Side-chain swaps in a minibinder against bacterial superoxide dismutase

The target is a bacterial superoxide dismutase: MSTPKIPLPFSGNPAGLSEQTLNIHHDKLYYGYVDKKDEIQEKLNGLSRGGDVASANQTYSELRALKDGETFAVNGVYLHEWYFENMGGDGQMQGPLAQALTQEYGSLENFISYFSACGLAARGWTVLAWDTHDQALRVYTGDAHNQGGVWGAIPLLVMDVYEHAYFMDFGSDRKTYIKNFMTNINWSKVEDRYSKIQNMSSVN

The starting minibinder is: GLAEELRRVWNEFLFVGAEREAEDFAFGMRIRDEVSSLLEEADRAISEGDEERMREVIERMRELIERMRQ

Co-folded model of the target and the binder:
Amino acid sequence: MSTPKIPLPFSGNPAGLSEQTLNIHHDKLYYGYVDKKDEIQEKLNGLSRGGDVASANQTYSELRALKDGETFAVNGVYLHEWYFENMGGDGQMQGPLAQALTQEYGSLENFISYFSACGLAARGWTVLAWDTHDQALRVYTGDAHNQGGVWGAIPLLVMDVYEHAYFMDFGSDRKTYIKNFMTNINWSKVEDRYSKIQNMSSVN
Amino acid sequence: GLAEELRRVWNEFLFVGAEREAEDFAFGMRIRDEVSSLLEEADRAISEGDEERMREVIERMRELIERMRQ
Repeated sequence: MSTPKIPLPFSGNPAGLSEQTLNIHHDKLYYGYVDKKDEIQEKLNGLSRGGDVASANQTYSELRALKDGETFAVNGVYLHEWYFENMGGDGQMQGPLAQALTQEYGSLENFISYFSACGLAARGWTVLAWDTHDQALRVYTGDAHNQGGVWGAIPLLVMDVYEHAYFMDFGSDRKTYIKNFMTNINWSKVEDRYSKIQNMSSVN
Repeated sequence: GLAEELRRVWNEFLFVGAEREAEDFAFGMRIRDEVSSLLEEADRAISEGDEERMREVIERMRELIERMRQ
């Protein structure tokens, strides 16, 4: 009945992030999202399985509040897990996804520049994704955990740009945080995500 | 000194704000612009050595921390 709390998949201080930032971000915020997701899902399971939904309305009802919190908590869990998993590497972009990005953007340098600029433009998240409708690589931004996600887009590279991710270490210098993030990507994890998507069409 | 006090309050502000947002998304979104503005103002006050602005930001952050905990 409980969502597992995934440990940090790296050691040290990737991207120049202090131990204090990583501990608060993972042990307090990420764990908080996990706990809230379980709490909300338990309440929703009760409501969906014969509970009292007669008071539902779009403004102020228990069901409205739970549904708003649900996607915030669920995406809070998923986005933070993806983010932590794609950190702690050497940032070397090699493999089929890197080749696809070179072709799509003209160079890896262009991709890095664009992804970084999207990170400055976003208030919460910047995500390289595979868009299953268009069958294309896209960079999407979200201003909150439950905003900006595209239904049918599968995340590949996830960067947290909420102030809680970097402000303790970098202050307002998000540009330097993003530069450090890009040089510390665990790219093999990102390539693995892409490989799994591409293998789905070859099953039959 | 005053810059060090502001950094301590700034760290508490980040933690309480993020924790409150995880607990109450609607409240977190309502104050999000104010939170971002205070963080930027805190960083500017330190970089400029503006002690009067540092005192003002510390007070405003403490007030918002109290609202976040309610």

Nothing here is measured at the bench; structures and outcomes alike are computed predictions.

Binder D43, on helix 2, rests against target F167 and hydrogen-bonds to target S172, backbone included. Would you call D43T a gain or a loss for binding?

Prediction: Seemingly a large loss. The candidate cannot be placed reliably on the target, perhaps because threonine cannot reproduce the carboxylate's hydrogen bonds.

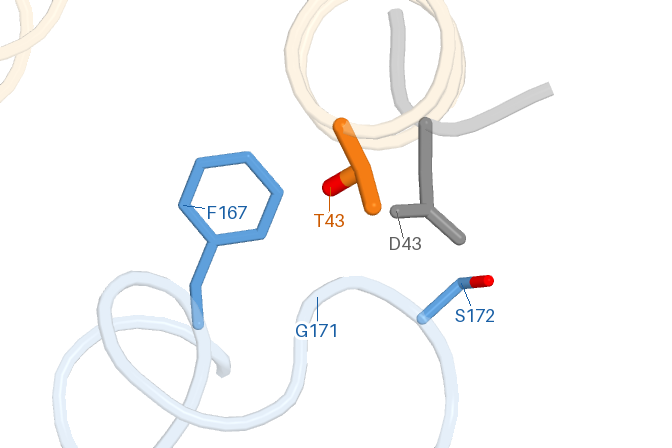
D43T beside target F167 and S172, with the old side chain gray, the new one orange and target residues blue. The close-ups each come from a single predicted structure, whose polar contacts are dashed; only those that persist from model to model count as bonds in the text.

Binder A22 touches target Y33, while binder L39 meets target E163 and F167. Does A22E+L39Y sacrifice binding strength?

Prediction: Yes, a great deal. No dependable bound structure emerges. Either larger side chain might crowd the interface, but we cannot separate them.

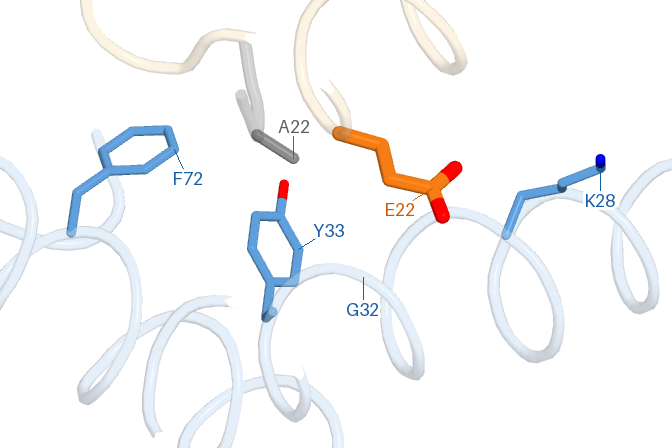
A22E near target G32 and Y33.

On helix 1, binder W10 lies against target F167 and G171. Is W10R likely to strengthen binding?

Prediction: Yes, greatly, and this becomes the running best. Arginine keeps the F167 contact and hydrogen-bonds to the backbone of target M168. Its long stem and polar tip may suit this spot better than a bulky ring.

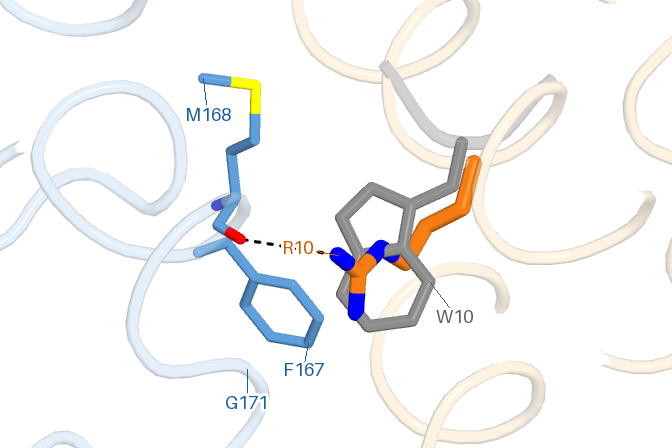
W10R with target F167, M168 and G171.

Binder F15 touches target I24 and M168; binder G17 and A26 have no lasting target contact. If the binder carried F15I+G17A+A26P, would binding get stronger?

Prediction: Yes, it would, and all three swaps carry forward. Isoleucine keeps the same partners, and binder E21 gains a hydrogen bond to target Y162, although binder R10 loses its backbone bond. Alanine and proline may help shape the helices, but no swap earns the credit alone.

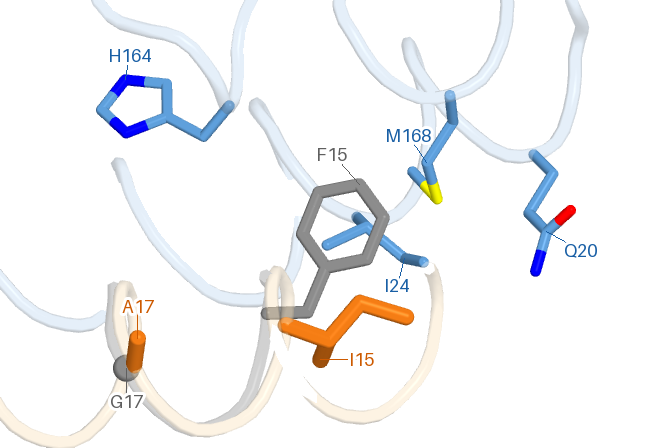
F15I and G17A, with target I24, H164 and M168.

Binder R10 touches target F167, binder N11 touches target M168, and binder D33 forms a salt bridge with target R123. Is the interaction likely to be reinforced by R10W+N11I+D33Q?

Prediction: No, likely much undermined. Tryptophan and isoleucine retain those neighbors, but neutral glutamine only grazes R123. Losing the salt bridge and undoing the earlier arginine swap may both matter.

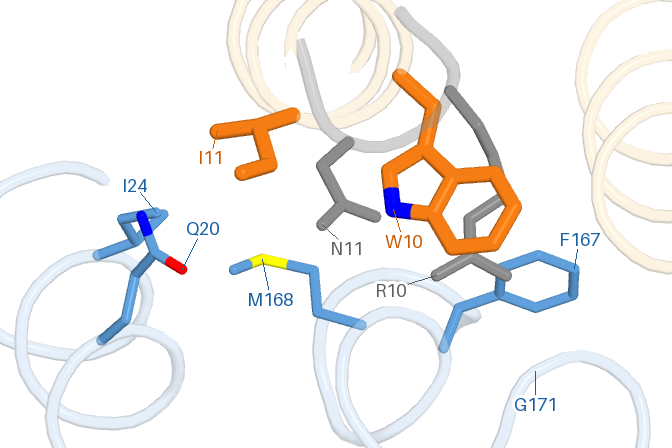
R10W and N11I beside target F167 and M168.

Binder F25 contacts target D68, F72 and N146, and binder M29 contacts target A144. Should we expect F25L+M29Q to leave binding intact, or change it?

Prediction: Leave it about intact; the running best stands. Leucine still reaches D68 and F72, while glutamine just brushes target F72 and Q147. Neither the ring nor the methionine seems essential.

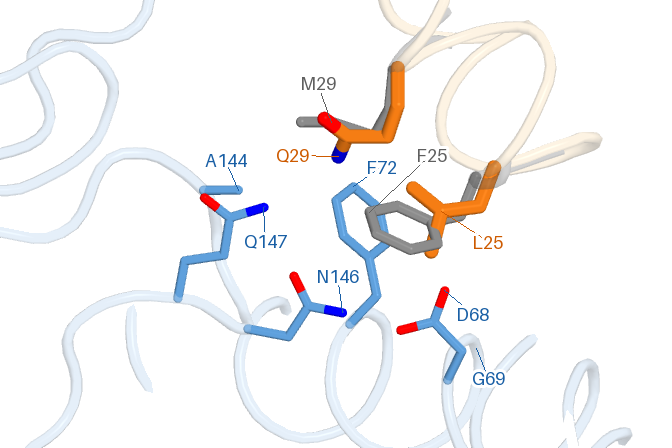
F25L and M29Q among target D68, F72, A144 and Q147.

Binder R32 hydrogen-bonds to the backbones of target R123 and D143 and leans on target Y162. Binder R10 meets target F167, and binder I15 meets target I24 and M168. Is R10W+I15M+R32H a gain or a loss, in your view?

Prediction: Seemingly a heavy loss. Tryptophan keeps F167, methionine only I24, and histidine only Y162. Histidine is probably too short for the backbone bonds, though the other swaps may share the blame.

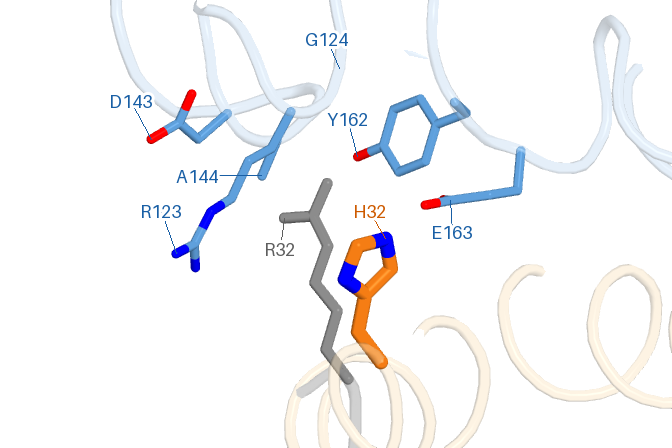
R32H with target R123, D143 and Y162.

Binder E40 hydrogen-bonds to target S172, and binder R10 sits against target F167. Does R10M+E40D cost binding strength?

Prediction: Yes, a lot. Both contacts survive, yet binder L14 and A18 lose target H164, and binder I15 loses target M168. Helix 1 may be shifting in response to either swap.

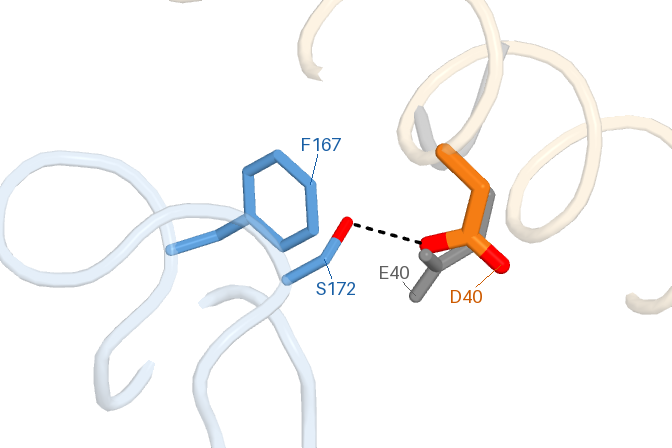
E40D beside target F167 and S172.

Binder L14 nestles against target E163 and H164. Is L14K likely to tighten binding?

Prediction: No, it probably weakens it sharply. Lysine instead meets target F167 and M168, hydrogen-bonding to the F167 backbone, while binder R10, N11 and I15 lose their contacts with that pair. The long charged chain seems to displace its neighbors where leucine fits among them.

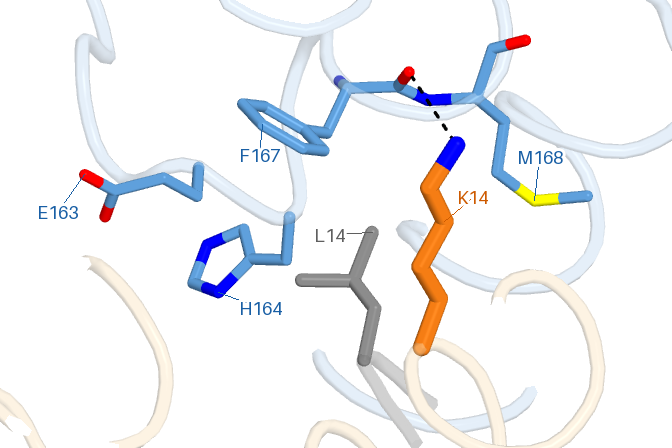
L14K amid target E163, H164, F167 and M168.

Binder I15 lies on target I24 and M168. With I15F restoring the original ring, would binding get stronger?

Prediction: No, it would stay about the same, so isoleucine remains. Phenylalanine adds target H164, while binder E19 loses a salt bridge to target K28. Either hydrophobic residue seems to serve, which suggests the earlier gain owes more to G17A, A26P or both.

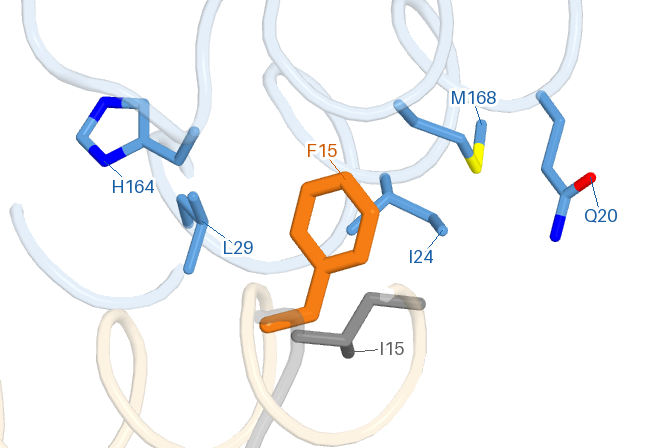
I15F near target I24, H164 and M168.

Binder E23 forms a salt bridge with target K36, binder F25 touches target D68, F72 and N146, and binder M61, on helix 3, has no regular target partner. Is E23K+F25P+M61Q likely to reinforce the interaction?

Prediction: No, it is likely left as is, and the candidate is set aside. The bridge disappears and proline touches only F72, so the missing contacts appear dispensable, unless the swaps offset one another.

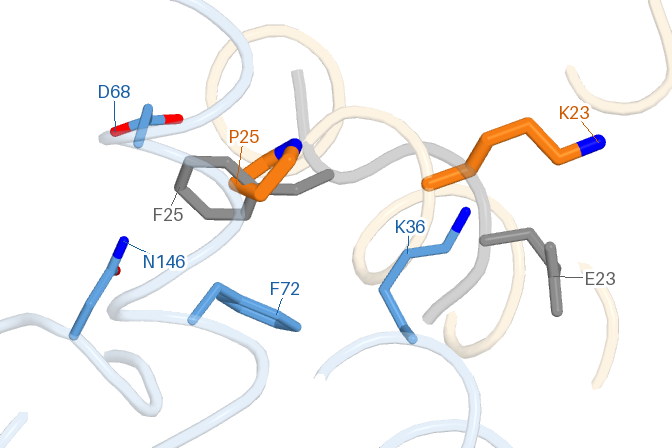
F25P and E23K with target K36, D68 and F72.

Recall that binder L14 touches target E163 and H164, and binder E23 pairs with target K36. Should we expect L14S+E23Y to preserve binding, or change it?

Prediction: Change it, much for the worse. Serine scarcely reaches H164, and tyrosine settles against target G32. Since the previous candidate tolerates losing the salt bridge, the loss of leucine's hydrophobic bulk is the likelier cause.

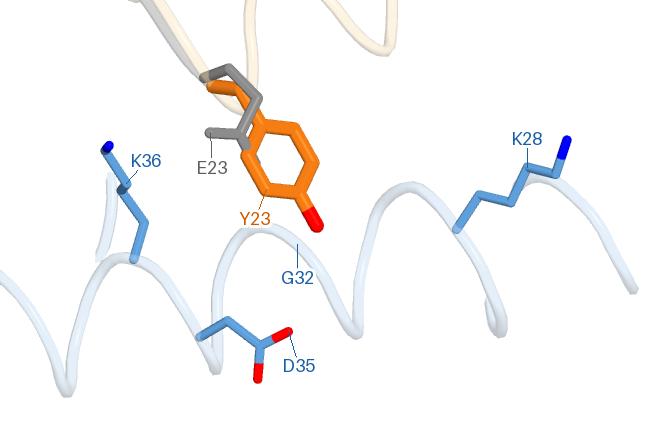
E23Y near target G32 and K36.

Binder R32 bonds to the target backbone at R123 and D143, and binder L39 spans target E163 and F167. Would you judge R32K+L39V a gain or a loss?

Prediction: Seemingly a major loss. Lysine keeps the R123 bond and forms a salt bridge with E163 but lets go of D143; valine reaches only F167. An amine may be a poor substitute for arginine's forked tip, though the shorter valine could also contribute.

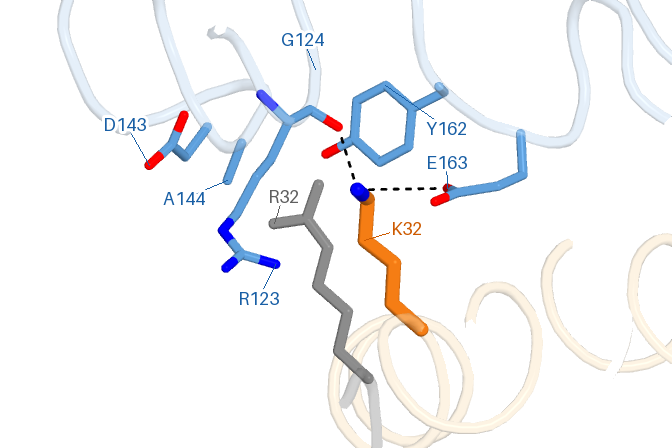
R32K among target R123, D143 and E163.

Binder I15 contacts target I24 and M168, binder A22 contacts target Y33, and binder R32 holds the target backbone. Does I15S+A22M+R32W give up binding strength?

Prediction: Yes, by a wide margin. Methionine adds target G32, but serine hardly meets the old partners, and tryptophan lies on target Y162 without the backbone bonds. Lost hydrophobic contact and lost hydrogen bonding plausibly both count.

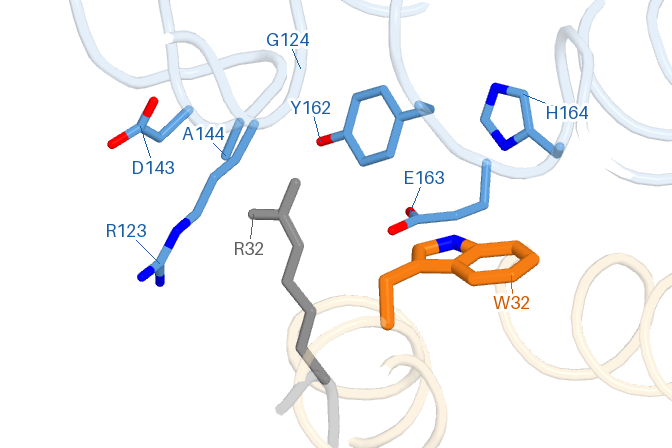
R32W beside target R123, D143 and Y162.

Binder E21 touches target F72 and hydrogen-bonds to target Y162; binder D43 bonds to target S172 and touches target F167 and G171. Is stronger binding likely from E21V+D43H?

Prediction: No, it is probably far weaker. Valine keeps F72 and histidine keeps S172, but neither makes a hydrogen bond. Together with D43T, this suggests that S172 favors a compact carboxylate partner.

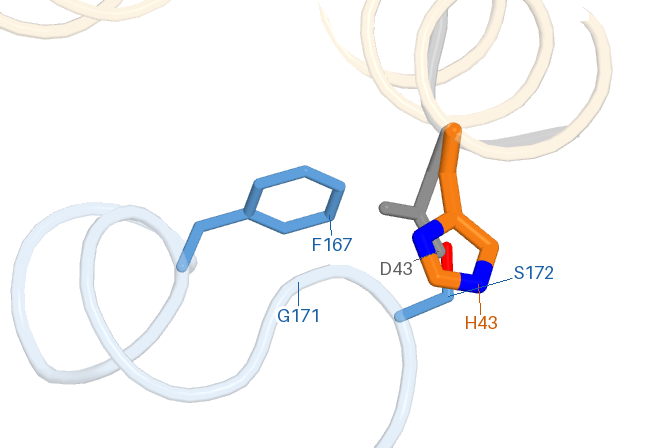
D43H with target F167, G171 and S172.

Binder R10 rests on target F167. If R10E reversed its charge, would binding get stronger?

Prediction: No, it would weaken considerably. Glutamate still touches F167, but binder I15 loses target M168 and binder E40 loses its bond to target S172. Tryptophan and methionine touch F167 too, so that contact does not explain arginine's advantage; its positive tip may.

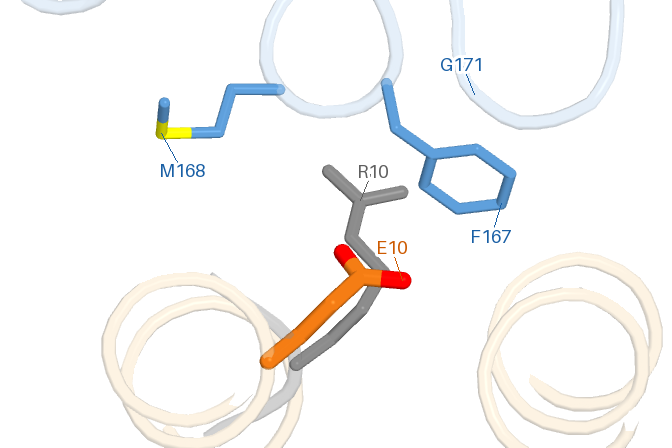
R10E beside target F167 and M168.

Binder R32 bonds to target R123 and D143, binder L39 touches target E163 and F167, and binder E40 bonds to target S172. Is the interaction likely to be reinforced by R32K+L39F+E40R?

Prediction: No, likely severely undermined. Lysine merely skims target D143 and Y162, and phenylalanine keeps leucine's partners. The new arginine pairs with E163 but approaches positively charged target R174. Lost backbone bonds are again a suspect, possibly with repulsion adding to the cost.

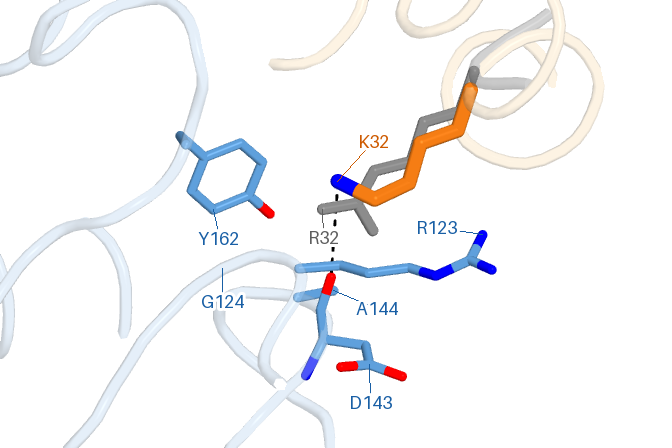
R32K near target R123, D143 and Y162.

Binder A22 touches target Y33, and binder F25 touches target D68, F72 and N146. Should we expect A22V+F25P to leave binding intact, or change it?

Prediction: Change it, for the better, and both swaps are kept. Valine reaches target L29, G32 and Y33, while proline retains only F72, which binder M29 now touches too. Valine's modest extra bulk may fill this patch, since F25P also appears in a neutral candidate, but neither swap is tried alone.

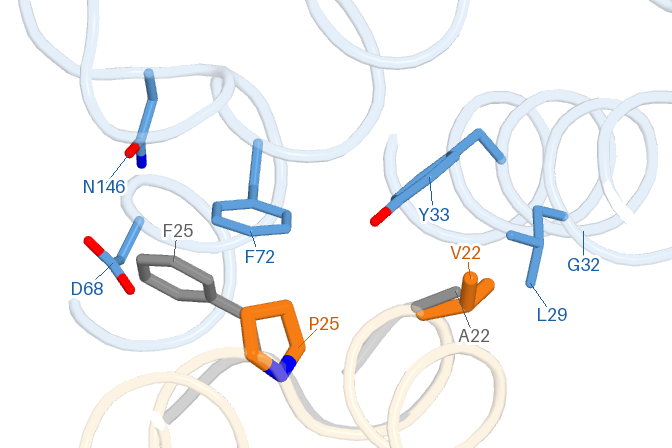
A22V and F25P with target L29, G32, Y33 and F72.

The best design overall carries W10R+F15I+G17A+A22V+F25P+A26P and is predicted to bind far better than the start, with a confidently modelled interface: GLAEELRRVRNEFLIVAAEREVEDPPFGMRIRDEVSSLLEEADRAISEGDEERMREVIERMRELIERMRQ

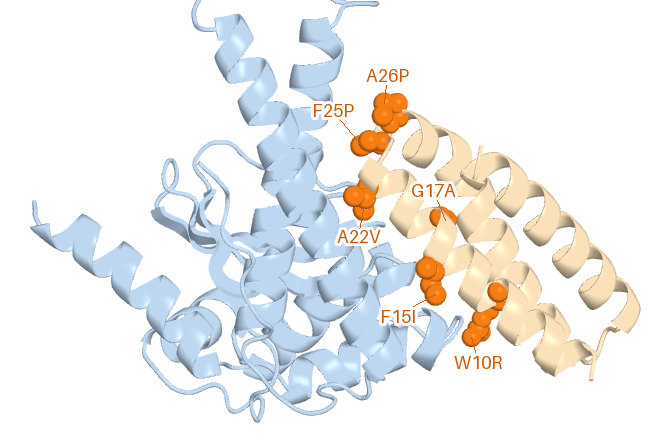
The final complex, with the target pale blue, the binder pale orange and side chains that differ from the start as orange spheres.

So what does this target want? On binder helix 1, the predictions favor arginine at 10 beside target F167, leucine at 14 against target E163 and H164, and isoleucine or phenylalanine at 15 against target I24 and M168. They also favor a compact valine at 22 by target Y33, at least alongside proline at 25.

On binder helix 2, they favor arginine at 32 to bond with the target backbone at R123 and D143, and aspartate at 43 for target S172. Binder E21, D33 and L39 look worth keeping for their hydrogen bond, salt bridge and hydrophobic contact respectively, although they, like R32, are only ever swapped in combination. Binder positions 23, 25 and 29 appear more forgiving.

The predictions argue against lysine or serine at binder position 14, against tryptophan or glutamate at 10, and against any swap that surrenders the hydrogen bonds made by 32 or 43.